Q: The target is the FZ domain of mouse carboxypeptidase Z.

Target sequence: THSATCVDLHLRTCADAAYNHTSFPTPLEHRSWEAVESSPEYMLLGVIHFLLEGQCNPDLRLLGCSVLAPRCEGGHTQRPCRHVCEGLREACQPAFDAIDMAWPYFLDCAQYFAPEEEGCYDP

Starting minibinder: SEDEERFFKRMGKLAAENGKEKAAKLIRKAFDKNPDFFEEQVKGKSDEELDRLIEKLLPLLKRMIRQ

All structures and outcomes here come from computation, not from experiment.

Does N34W undermine what the starting design already does well against the target?

A: Yes, it is predicted to undermine it, so the start remains the running best. The binder's loop residue Asn34 rests against target Phe50, as does tryptophan. But binder Lys33 loses its contact with Phe50, and binder Glu49 comes near the like-charged target Glu34. The bulky ring may crowd its neighbours.

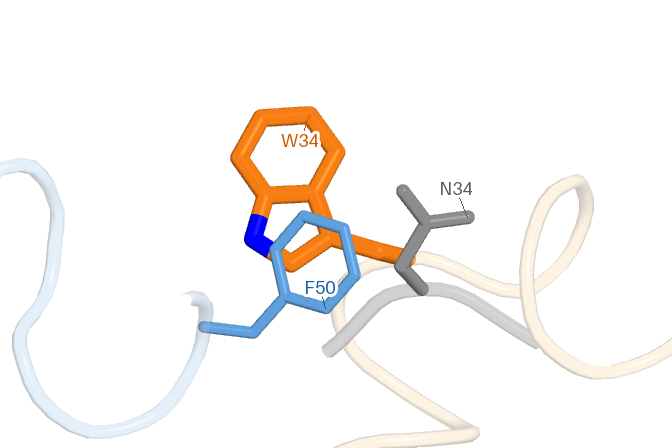
N34W beside target Phe50, with the old side chain gray, the new one orange and the target's residues blue. Here and below, any dashes link polar atoms that lie close in one sampled model; the discussion ignores those that don't recur across predictions.

Q: Is binding better after K33I+M64V, or not?

A: Not better; predicted binding is about unchanged. In binder helix 2, Ile33 keeps target Phe50 but gives up the salt bridge to Glu53. In helix 4, the shorter Val64 loses target Ile48, Pro104 and Tyr105, keeping Met101 and the backbone hydrogen bond to Ala102. New contacts, including a salt bridge from binder Lys22 to target Asp100, may compensate.

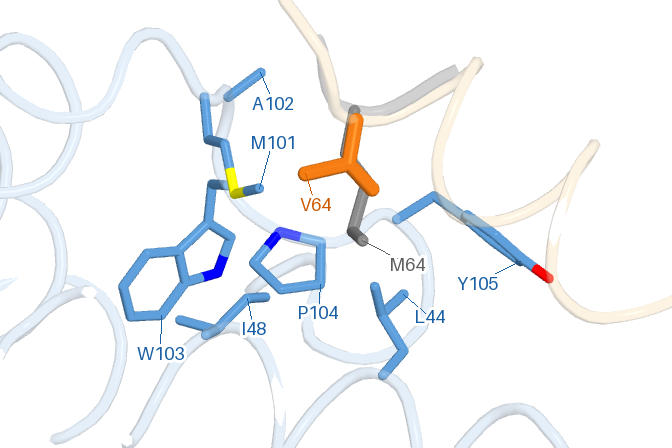
M64V among target Ile48, Met101, Ala102, Pro104 and Tyr105.

Q: What would you expect K22R to do to the strength of binding, if anything?

A: Probably nothing, going by the prediction. Binder Lys22, in helix 2, has no steady partner, whereas arginine forms a salt bridge with target Asp100. Pairing these charges may barely repay the cost of drawing them out of water.

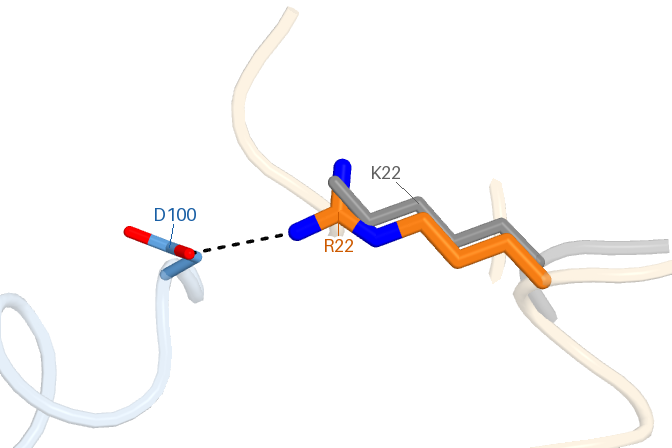
K22R and target Asp100.

Q: Does F7V strengthen how the binder holds onto the target?

A: No, modelled binding gets weaker. Phe7, in binder helix 1, only grazes target Met43, and valine makes no steady contact. Helix 3 changes too: binder Phe38 loses target Met43 and Gly46, while binder Phe37 trades target Tyr42 for Met43. Phe7 may matter mainly as a support for these aromatic side chains.

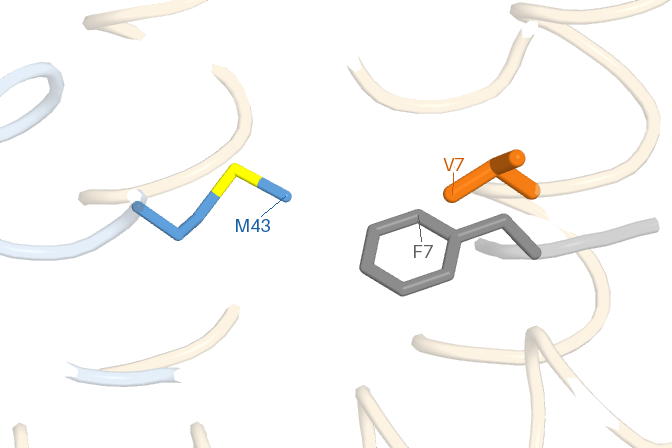
F7V near target Met43.

Q: Does I65E+R66N undermine what the running best does well?

A: Yes, it weakens predicted binding. In the binder's tail, Arg66 forms a salt bridge with target Asp97 and a backbone hydrogen bond with Asp100, and lies against Asp100 and Met101. Asparagine merely brushes this patch. Binder position 65 skims Asp100 either way, but glutamate adds negative charge near target acids. Both mutations could contribute.

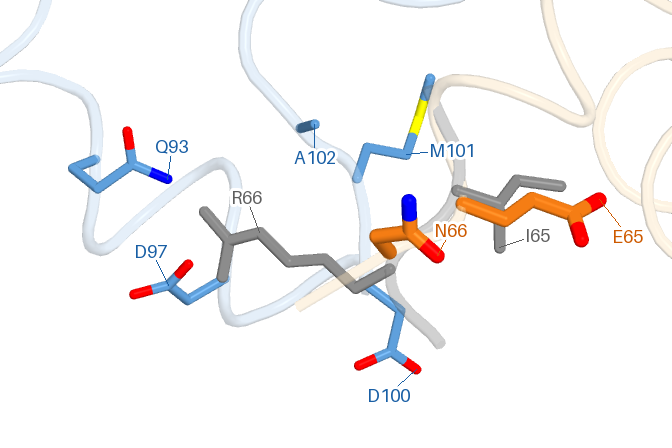
I65E+R66N with target Asp97, Asp100, Met101 and Ala102.

Q: After L61E+R63I, is binding better or not?

A: It's predicted to be worse, and the binder shifts on the target. In helix 4, position 61 loses target Leu44 and position 63 loses target Tyr105. Binder Leu57 and Leu60 also leave target Pro40. A charge facing a hydrophobic surface is the likely problem, though this pair does not isolate it.

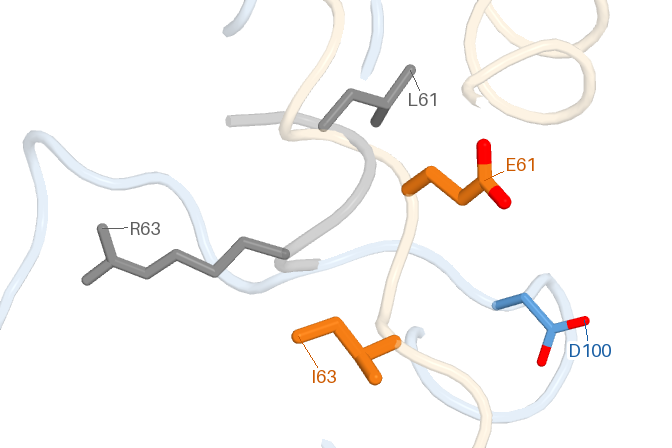
L61E+R63I near target Asp100, with the old binder laid onto the new pose.

Q: How would you expect K45M to affect binding, if at all?

A: It probably strengthens it slightly, according to the prediction, and this variant becomes the running best. The binder's loop residue Lys45 hardly reaches target Ser38, while methionine settles against it. A flexible, uncharged side chain may be easier to tuck in there.

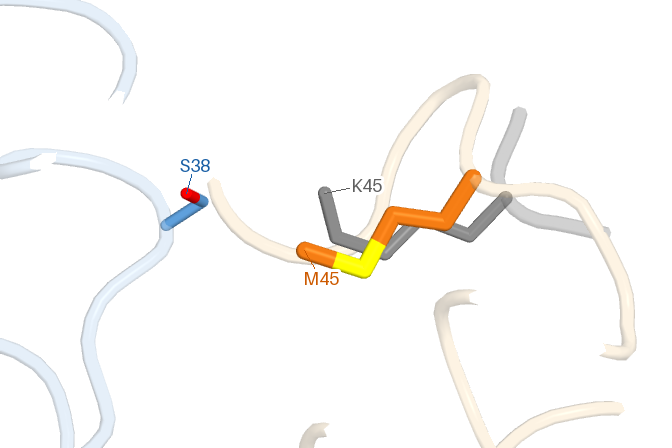
K45M beside target Ser38.

Q: Does K13R+L61V strengthen the binder's hold?

A: No, computed binding gets slightly weaker. Position 13, in binder helix 1, has no steady target contact with either residue. In helix 4, Leu61 sits against target Leu44, whereas valine only grazes Leu44 and Met101. Its shorter reach and lower helix propensity plausibly explain the decline.

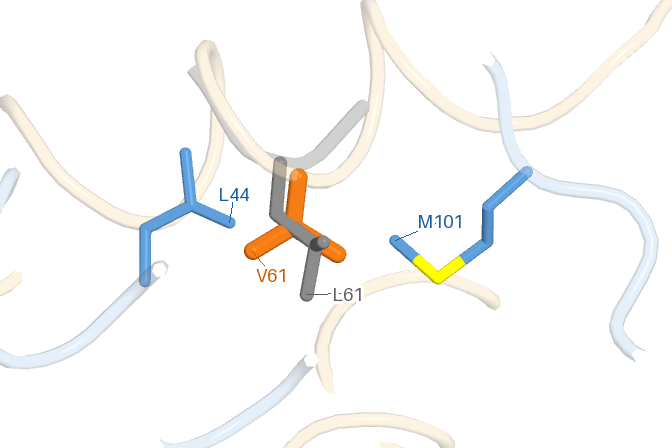
L61V with target Leu44 and Met101.

Q: Does K25A+N34A undermine what the running best has going for it?

A: No, it builds on it: predicted binding is better, and both mutations are carried forward. Binder position 25, in helix 2, has no steady target contact before or after, and Ala34 meets target Phe50 as asparagine does. The contacts don't explain the gain. Alanine may stabilize the helix or fit the loop better, which would agree with tryptophan faring worse at 34, but neither mutation can take sole credit.

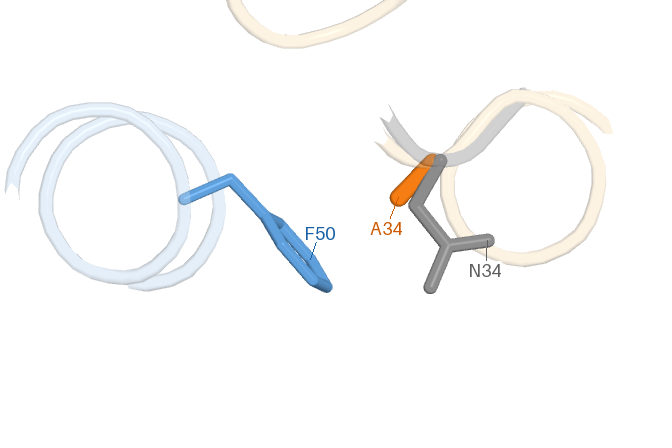
N34A beside target Phe50.

Q: Is binding better with K29Y+R66E, or not?

A: No, it's slightly worse in the prediction. Tyr29, in binder helix 2, keeps lysine's contact with target Leu51, although nearby binder Lys33 loses its salt bridge to target Glu53. Glu66 loses all of arginine's contacts with target Asp97, Asp100 and Met101. Repulsion from that acidic patch is a reasonable inference, and the loss echoes the variant containing R66N.

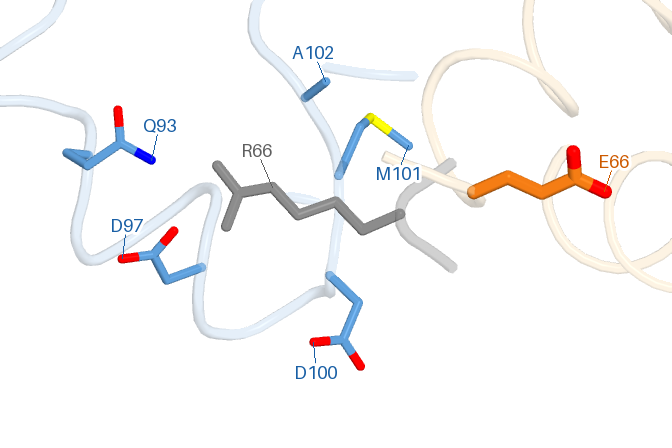
R66E with target Asp97, Asp100 and Met101.

Q: What, if anything, should K56R do to binding strength?

A: Probably nothing; the computed outcome is about the same. In binder helix 4, arginine keeps lysine's contact with target Pro40 and adds a salt bridge to Glu41, while binder Leu53 loses target Met43. As with K22R, an extra charge pair brings no clear benefit.

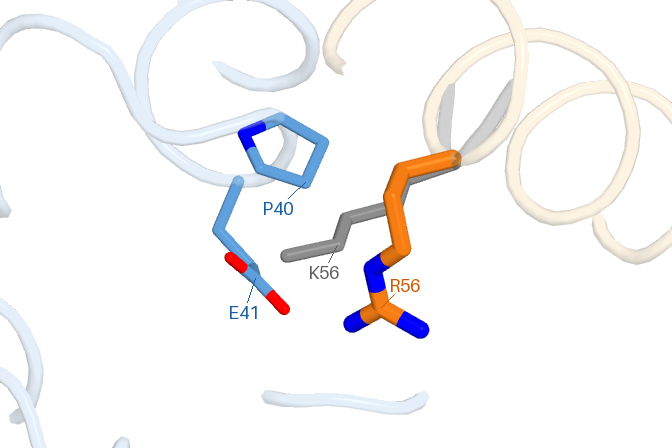
K56R beside target Pro40 and Glu41.

Q: Does K22R+F37Y+Q67H tighten the binder's grip on the target?

A: Yes, it slightly strengthens predicted binding, making this the running best. Binder Arg22 now brushes target Asp100. In helix 3, Tyr37 keeps target Phe50 but loses phenylalanine's contact with Gly46. The binder's terminal residue 67 has no steady partner either way. These contacts offer no clear reason for the gain.

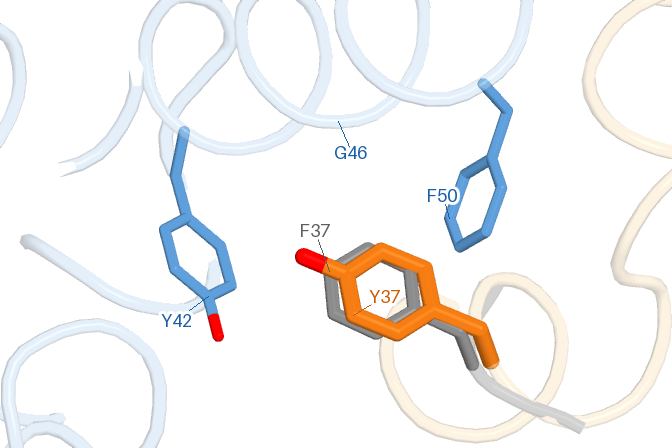
F37Y with target Tyr42, Gly46 and Phe50.

Q: Does L57I undermine what the running best already does well?

A: No, it is predicted to keep pace, and is not carried forward. Leu57, in binder helix 4, touches target Pro40, Met43 and Leu44. Isoleucine loses Pro40, and binder Phe38 loses target Met43. Keeping a similarly sized hydrophobic residue against Met43 and Leu44 seems sufficient.

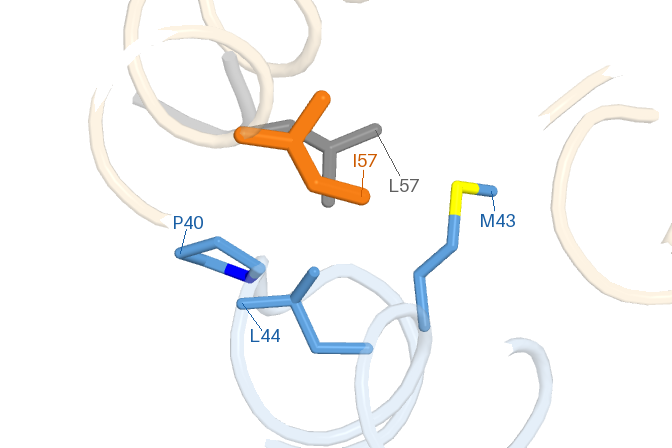
L57I among target Pro40, Met43 and Leu44.

Q: Is binding better after R63M, or not?

A: Not better; modelled binding is essentially unchanged. At this helix 4 position, both arginine and methionine lie against target Tyr105. That suggests the contact relies on the side chain's long nonpolar portion more than on its charge.

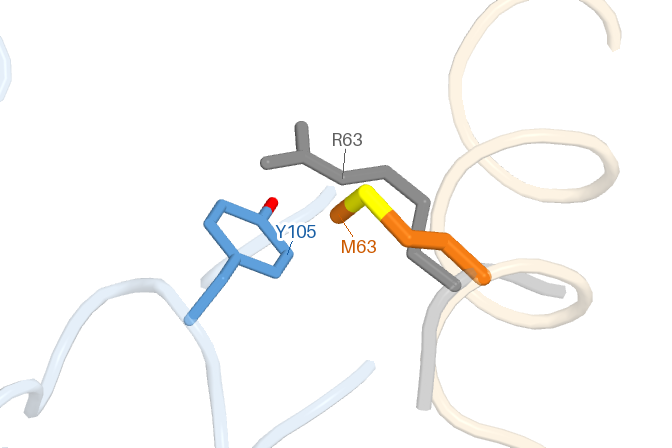
R63M beside target Tyr105.

Q: What would you expect I27S+Y37R+E40D to do to binding, if anything?

A: Probably weaken it greatly: the prediction is far worse. The binder cannot be placed reliably on the target, so its new contacts are unknown. Beforehand, binder Ile27 in helix 2 grazes target Val47, while in helix 3 Tyr37 rests on target Phe50 and Glu40 has no steady partner. Serine may loosen the binder's core, arginine may suit the hydrophobic face poorly, and aspartate may weaken the helix, but their effects cannot be separated.

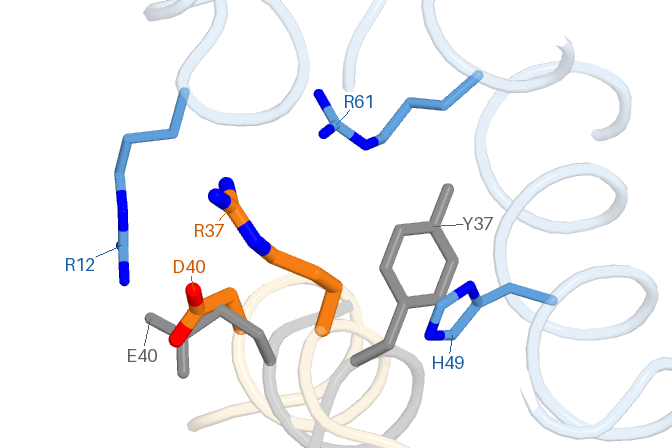
Y37R+E40D with target Arg12, His49 and Arg61, the old binder laid onto the new pose.

Q: Does R22S+Y37F+K56L strengthen how the binder holds on?

A: No, predicted binding stays roughly where it is. Binder Ser22 drops the faint contact with target Asp100, Phe37 regains target Gly46 alongside Phe50, and Leu56 meets target Pro40 as lysine does. Neither the two positive charges nor the tyrosine hydroxyl appears essential in this combination.

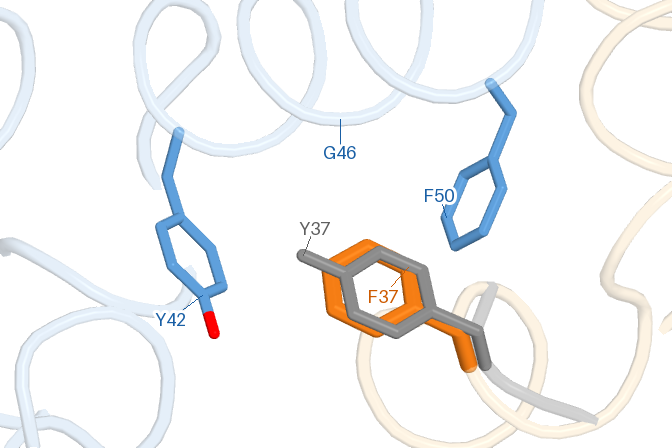
Y37F with target Tyr42, Gly46 and Phe50.

Q: Does L53T+L61M+R63W undermine the running best?

A: No, it keeps pace in the prediction. All three sit in binder helix 4. Thr53 loses leucine's contacts with target Pro40 and Met43, but Met61 reaches target Val47 and Met101 as well as Leu44, and Trp63 keeps target Tyr105. Gains at one end of the helix may offset losses at the other.

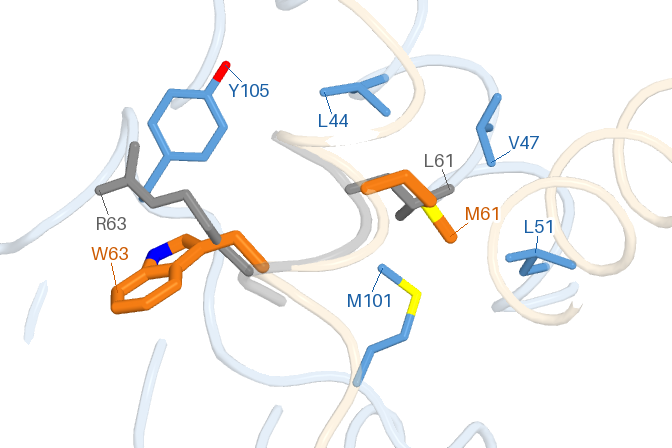
L61M+R63W with target Leu44, Val47, Met101 and Tyr105.

Q: With K33D+Q41F+L53F, is binding better or not?

A: Not better; computed binding is about the same. Binder Asp33 loses the salt bridge to target Glu53 and only skims Phe50. In helix 3, Phe41 meets target Tyr42 and Met43 as glutamine does, and binder Phe53 keeps target Pro40 and Met43. The rings find no new partners, and the salt bridge again looks dispensable.

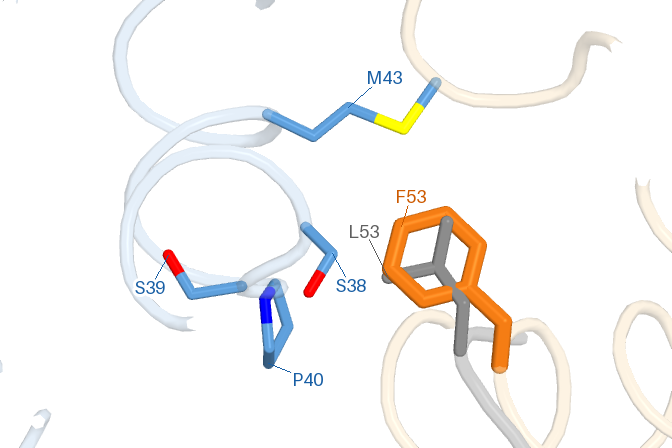
L53F with target Ser38, Ser39, Pro40 and Met43.

Q: Which design comes out best overall?

A: The one carrying K22R+K25A+N34A+F37Y+K45M+Q67H. It is predicted to bind far better than the start, with a confidently modelled interface.

Its sequence: SEDEERFFKRMGKLAAENGKERAAALIRKAFDKAPDYFEEQVKGMSDEELDRLIEKLLPLLKRMIRH

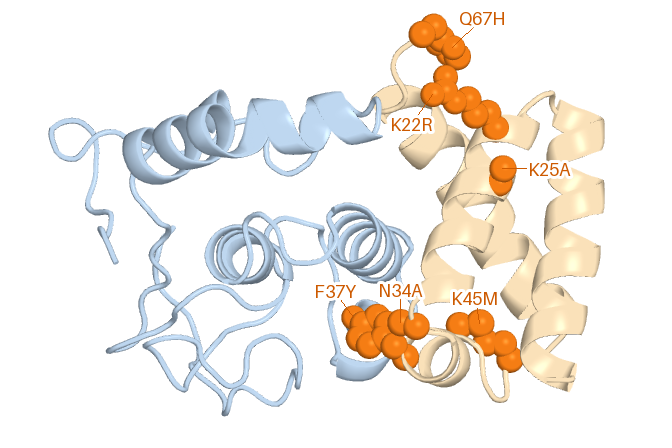
The final complex, with the target pale blue, the binder pale orange and the side chains that differ from the start as orange spheres.

Q: What does this target want from a binder?

A: The predictions favor a broad hydrophobic face against the target helix bearing Pro40, Met43, Leu44, Val47, Phe50 and Leu51. Binder Leu26, Ala30, Phe38, Leu57, Leu60 and Leu61 supply much of it, apparently supported by Phe7. On the binder, position 37 accepts phenylalanine or tyrosine, 57 leucine or isoleucine, and 61 leucine or methionine. Methionine is slightly preferred at 45, and alanines at 25 and 34 are favored as a pair.

Along the target stretch from Asp97 to Tyr105, they favor binder Arg66 against the acids, with a hydrophobic residue at 64 and a long or aromatic one at 63. Salt bridges from binder positions 22, 33 and 56 seem to matter little.

The predictions argue against valine at binder position 7 and tryptophan at 34. Combined mutations also suggest, less certainly, avoiding a short or charged residue at 61, the loss of Arg66, added acids in the tail, and I27S+Y37R+E40D together.